# Reading a minibinder's interface with a bacterial Ig-like domain-containing protein

The starting design is a 64-residue, three-helix minibinder set against a bacterial Ig-like domain-containing protein. Every structure here is computed, and every effect on binding comes from calculation rather than experiment.

Target: MKRAAVWLVFVAYFAWGCGDDGDGNSLSRPQITATPTATSTVQPTPSPTPQAAQHDHILLGSHHAGGGELMAHFDFAQGFAELTDQQCIGGQGDACAGGTIVYSGTSPAFETVGDEDAEEHLQPLLPGTRVRLEIVAIDAGVQVQFGGVVLDRAGQSVVLGDAPFHVHGTWQLVLSASVDPTHGSYAVTFRFVAEGSTYEPSSPYTLRLAVADDHHAAALASGG

Starting binder: SLSPAEIIQILLAQLKNPDLTPEQKEQIYALIAVYQKEIMDQIREEHPEAFGEESLRRWRERQQ

Co-folded model of the target and the binder:
Amino acid sequence: MKRAAVWLVFVAYFAWGCGDDGDGNSLSRPQITATPTATSTVQPTPSPTPQAAQHDHILLGSHHAGGGELMAHFDFAQGFAELTDQQCIGGQGDACAGGTIVYSGTSPAFETVGDEDAEEHLQPLLPGTRVRLEIVAIDAGVQVQFGGVVLDRAGQSVVLGDAPFHVHGTWQLVLSASVDPTHGSYAVTFRFVAEGSTYEPSSPYTLRLAVADDHHAAALASGG
Amino acid sequence: SLSPAEIIQILLAQLKNPDLTPEQKEQIYALIAVYQKEIMDQIREEHPEAFGEESLRRWRERQQ
Repeated sequence: MKRAAVWLVFVAYFAWGCGDDGDGNSLSRPQITATPTATSTVQPTPSPTPQAAQHDHILLGSHHAGGGELMAHFDFAQGFAELTDQQCIGGQGDACAGGTIVYSGTSPAFETVGDEDAEEHLQPLLPGTRVRLEIVAIDAGVQVQFGGVVLDRAGQSVVLGDAPFHVHGTWQLVLSASVDPTHGSYAVTFRFVAEGSTYEPSSPYTLRLAVADDHHAAALASGG
Repeated sequence: SLSPAEIIQILLAQLKNPDLTPEQKEQIYALIAVYQKEIMDQIREEHPEAFGEESLRRWRERQQ
């Protein structure tokens, strides 16, 4: 008989394809009778050195597994996008006189967490979750580039990726060469939004940009 | 026998019930976390290149 051969197999996991519903004729044993016996057993994990992770990556997750608001972990109080490169455009000499200087860097990156961080209430995102970065506010001269898209105005957004992901972009500050970047304050405020209804948008986060020199961290701390 | 992903879909549907107490929601989230960990472990085994080297190293130590 014409059986089975239609087994097309269970690409069942493929959440998106499986999300179609209705195709599983495997109805015989209908119920979710598999009672999960697992309780949430969180084993204390030796934490990595927090400071190393706090400056290279903005870690993304959610408050609850499969729900709640999107959340990020990064040292926003003391960390910053470090602008390690400079390019003179249209200026003369070492000072780029009369020109424009583009300061740029690629750190931090955005990375979705692969494991629960129970202490920070940061859960991994469901696989396949599409996350957008949305600009809430951005200082003049600041630009953020991801996926070939330049963000320089409030309300702009870009897809960072489908979880799990680890993506770099470019943080930039474009100033007249006559402006000393260490005498100003430059930042971007953004939030994370998941497509679909599983997660709520994150609170906004403000990331400072700083030129890599001996003065930048002290000026940003300002507590002095 | 349902897959972890199918179980998560059912649990997500249960979260839409407006009458859930906070405690009931927390129990559902804890169950989702269990099944999500199973999926994430499978992704690590099948696609280790999607993860950072330090994250994989720590995960492998936990697996012994």

The binder rests mostly on target loops. Its L12, in helix 1, and Y29 and I32, in helix 2, cover the target's H64–G67 stretch. Further along helix 2, Q36 hydrogen-bonds to the target backbone at P124 and L125, M40 meets G114, and I43 meets P127. Binder loop residue F51 touches target G114 and P164, while R44 and R62 form salt bridges with target D115.

Each candidate is made from the reference, the best design so far. Substitutions are always in the binder.

## E54Y

Problem: Does E54Y, in helix 3, weaken or strengthen the predicted grip?

Solution: Neither; it is essentially unchanged. Neither glutamate nor tyrosine makes lasting contact with the target. The pose shifts and the backbone of binder G52 gains a hydrogen bond to target E111, without evident benefit.

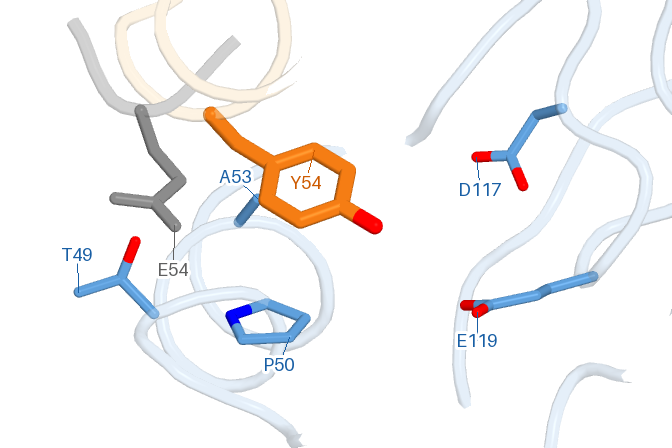
E54Y near target T49, P50, A53, D117 and E119, with the old side chain gray, the new one orange and target residues blue. Here and below, any dashes link polar atoms that lie close in one sampled model; some don't hold up in repeat predictions, and the text doesn't count them.

## R58I

Problem: Which is predicted to bind more tightly, the reference or the candidate with R58I in helix 3?

Solution: The reference. The pose moves, but neither side chain steadily touches the target, so the contacts leave this loss unexplained.

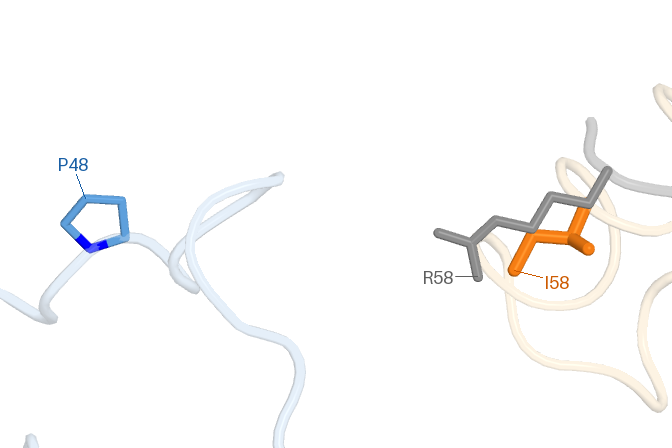
R58I with target P48.

## Y29L

Problem: Does Y29L, in helix 2, disrupt the modelled association?

Solution: Yes, severely. Tyrosine lies against target H64 and G67, whereas the leucine candidate cannot be placed reliably. Glycine leaves the backbone exposed, and a flat ring probably covers that surface better than a shorter, branched side chain.

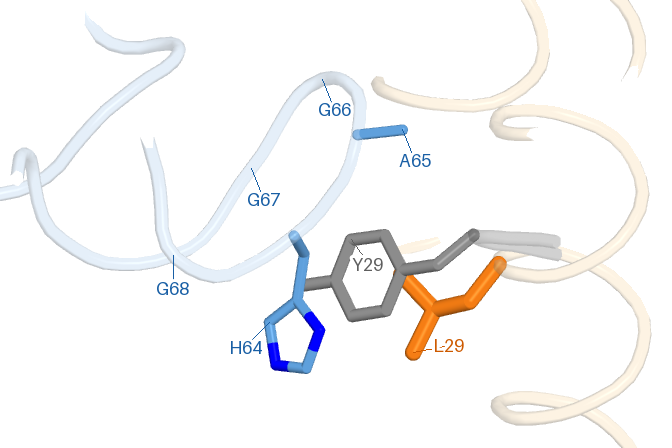
Y29L laid onto the reference pose, beside target H64–G68.

## R44D

Problem: What does R44D, in helix 2, do to the predicted grip?

Solution: It weakens it greatly. Arginine hydrogen-bonds to the backbone of target G114 and pairs with D115; with aspartate, no trustworthy pose emerges. A likely cause is that a short, negative side chain covers little surface and repels D115.

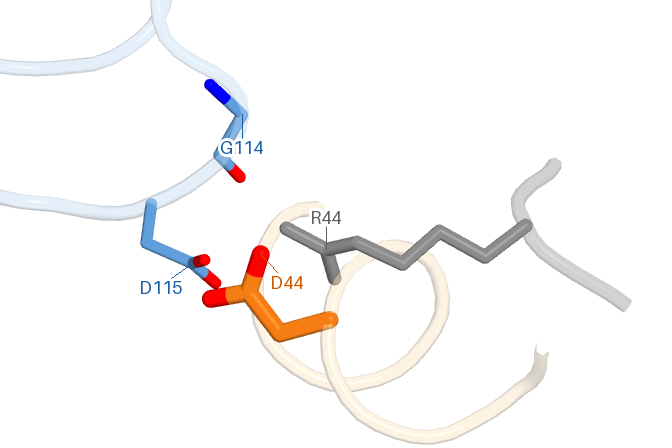
R44D laid onto the reference pose, beside target G114 and D115.

## I39V

Problem: Compare the reference with I39V, in helix 2: which is expected to bind more tightly?

Solution: The candidate, which becomes the reference. Isoleucine only grazes target P127, yet the smaller valine packs against it, suggesting that less bulk lets the helix settle better. In the shifted pose, binder G52 hydrogen-bonds to target E111, and binder Q36 stops packing against P124.

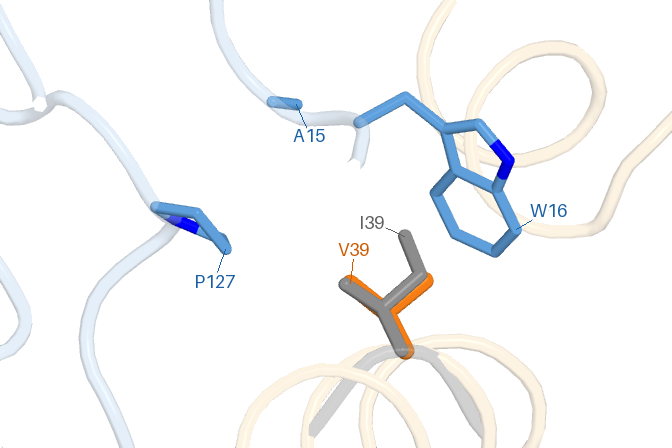
I39V with target A15, W16 and P127.

## A50R

Problem: Does A50R, in the loop after helix 2, disrupt the computed association?

Solution: No, it promotes it, and A50R joins I39V in the reference. Alanine simply rests on target P164. Arginine keeps that contact and adds hydrogen bonds to the backbone of D162 and P164. These plausibly outweigh the bond between binder G52 and target E111, lost as the pose moves.

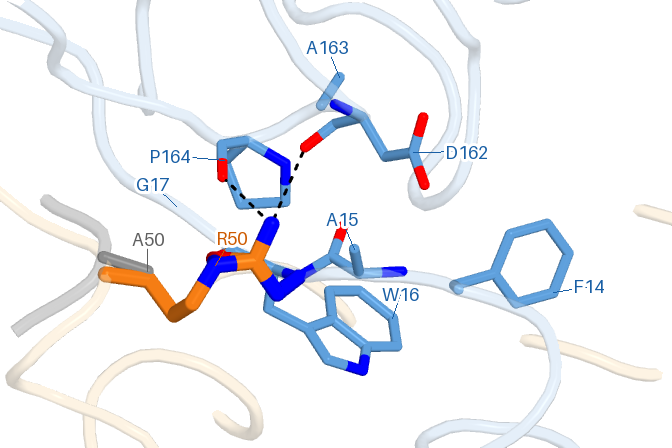
A50R with target D162–P164 and F14–G17.

## E54K

Problem: Does reversing a helix 3 charge with E54K loosen or tighten the modelled grip?

Solution: Neither, to any clear degree. Glutamate has no steady partner, and lysine only brushes target D56, apparently too lightly to matter.

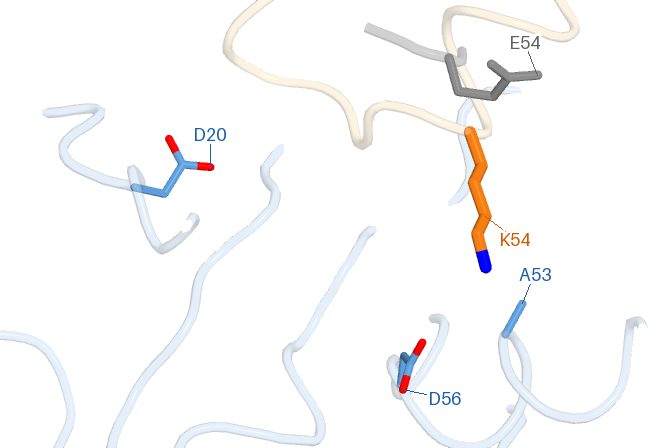
E54K with target D20, A53 and D56.

## R44W

Problem: Between the reference and R44W, in helix 2, which has the tighter predicted binding?

Solution: The reference. Tryptophan gives up arginine's hydrogen bond to target G114 and salt bridge to D115, and hardly reaches G114 at all. The shifted pose adds contacts elsewhere, including binder M40 with target P127, but these seem not to compensate.

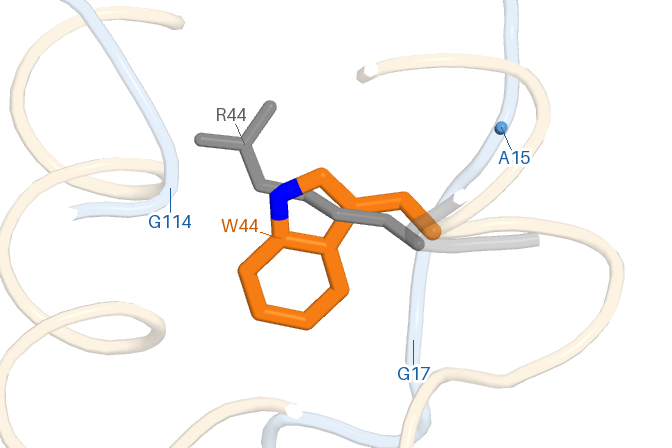
R44W with target A15, G17 and G114.

## I43Q

Problem: Is the modelled association disrupted by I43Q, in helix 2?

Solution: Yes. Isoleucine spans target P127 and P164, while glutamine keeps only P127. Binder L12 also loses target L126, M40 loses P164, and R50 loses its bond to D162. A polar amide is probably a poor match for these nonpolar proline rings.

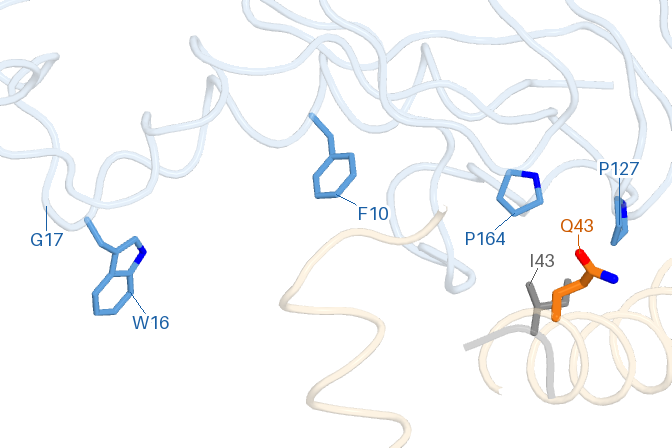
I43Q with target P127, P164, F10, W16 and G17.

## E54M

Problem: Does E54M, in helix 3, weaken or strengthen the computed grip?

Solution: Neither. Methionine, like glutamate, finds no lasting partner. Aromatic, positive and flexible nonpolar side chains all perform about alike here, as expected away from the interface.

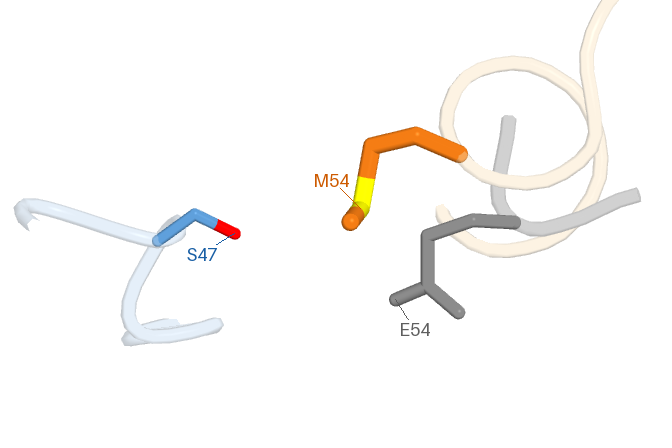
E54M with target S47.

## F51Y

Problem: Which is expected to hold the target more tightly, the reference or the loop variant F51Y?

Solution: The reference, by a wide margin. Phenylalanine packs against target P164; tyrosine keeps that and adds G114. Binder M40 also gains target P127, and R50 gains a backbone bond with H166. These contacts do not explain the loss. Perhaps the added hydroxyl is costly to bury.

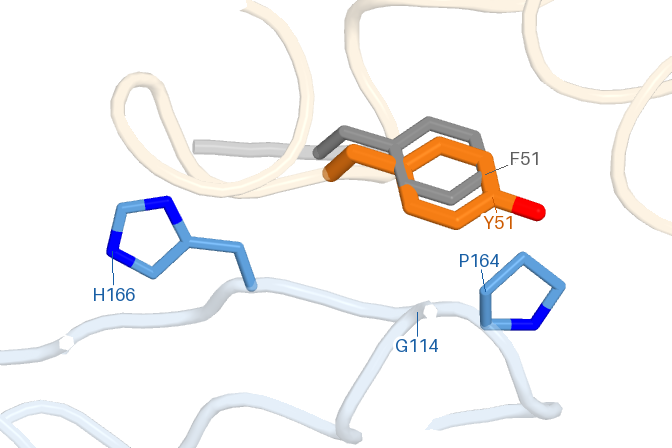
F51Y with target G114, P164 and H166.

## R50N

Problem: Does the loop substitution R50N disrupt the predicted association?

Solution: Yes. Asparagine still touches target P164 but lacks arginine's hydrogen bonds to the D162 and P164 backbone. Alanine lacks them too, which suggests that arginine's reach and hydrogen-bond donors are what help.

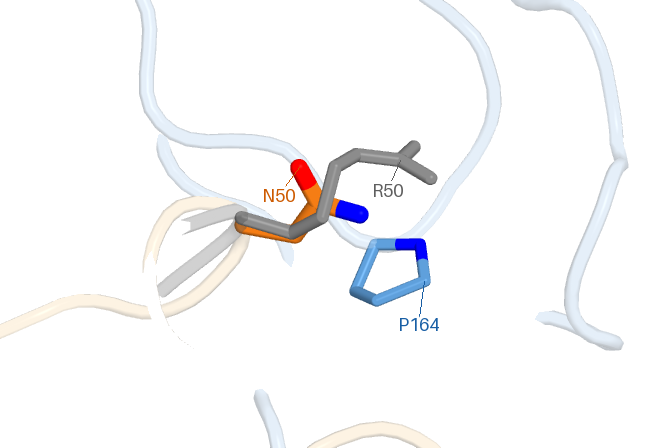
R50N with target P164.

## E46V

Problem: How does E46V, in helix 2, affect the modelled grip?

Solution: It leaves it essentially unchanged. The pose shifts, but neither residue steadily engages the target, so valine's nonpolar surface has nothing to work with.

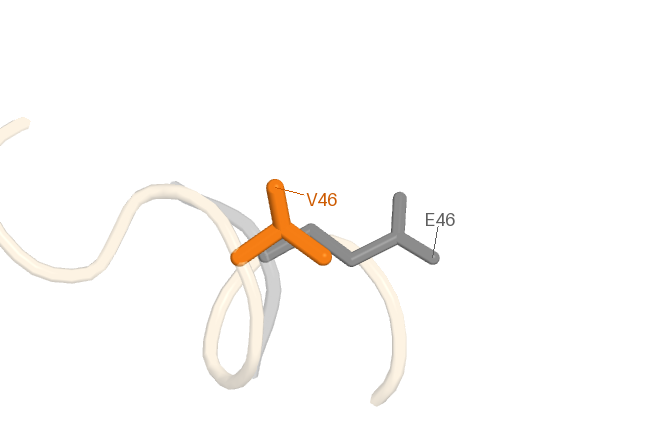
E46V, with no target residue close enough to be drawn.

## R44Y

Problem: Compare R44Y, in helix 2, with the reference: which is predicted to bind more tightly?

Solution: The candidate, which becomes the reference. Tyrosine keeps the packing against target G114 but gives up the hydrogen bond and the D115 salt bridge, so neither is essential. The contacts do not fully explain the gain. Shape may decide it: tyrosine's ring sits on G114, bulkier tryptophan only skims it, and aspartate is short and unfavorably charged.

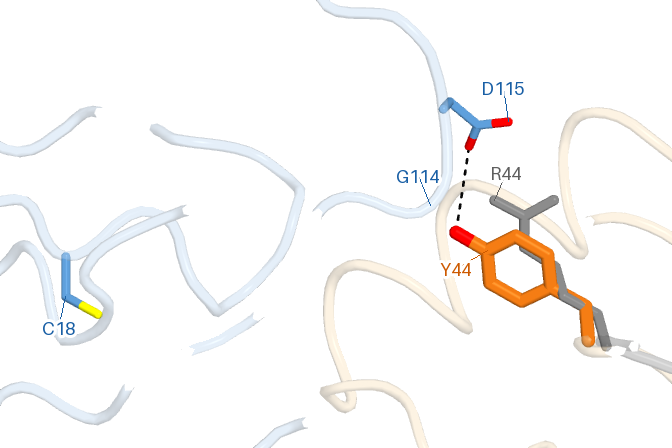
R44Y with target C18, G114 and D115.

## M40A

Problem: Does M40A, in helix 2, disrupt the computed association?

Solution: Yes, severely. Methionine reaches target G114, P124 and P164, while alanine scarcely meets G114. Binder Q36 trades target L126 for P124, and F51 picks up G114, but this rearrangement probably cannot fill the space methionine leaves.

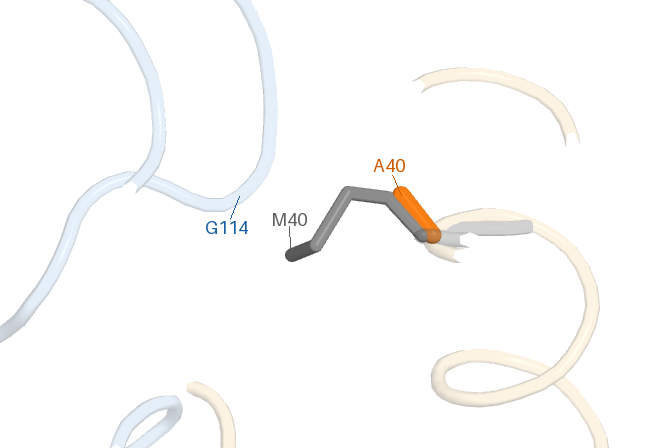
M40A with target G114.

## The resulting design

The best design carries I39V, A50R and R44Y. It has a confidently modelled interface and is predicted to bind far better than the start.

Final binder: SLSPAEIIQILLAQLKNPDLTPEQKEQIYALIAVYQKEVMDQIYEEHPERFGEESLRRWRERQQ

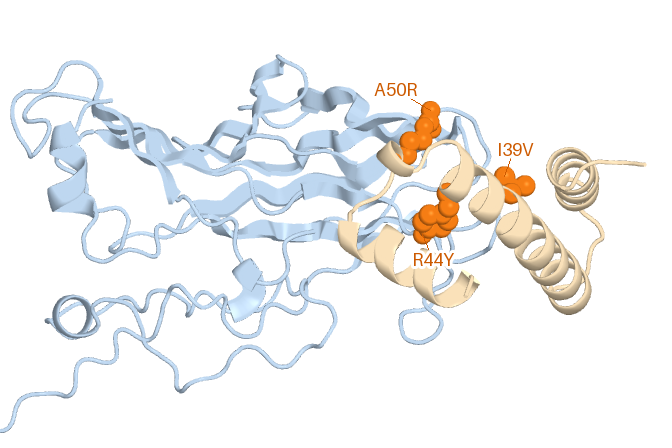
The final complex, with the target pale blue, the binder pale orange and the changed side chains as orange spheres.

## What this target wants from a binder

The predictions favor well-fitted side chains over the target's glycines and prolines. On helix 2, that means aromatic Y29 against H64 and G67, compact V39 against P127, long nonpolar M40 across G114, P124 and P164, branched I43 across P127 and P164, and Y44 on G114.

In the binder's loop, they favor F51 and a long hydrogen-bond donor, R50, beside target P164. R50's exact bonds depend on the pose: in the final model it packs against P164 and bonds backbone to backbone with H166.

Binder L12, I32 and Q36 also contact the target, as does R62 through its salt bridge with D115, but their importance is untested. So is the effect of binder D41 lying near the like-charged D115.

The predictions argue against leucine at binder position 29, alanine at 40, glutamine at 43, aspartate or tryptophan at 44, asparagine at 50 and tyrosine at 51. Positions 46 and 54 tolerate the substitutions tried, but R58I suggests that even a residue without steady target contact can matter.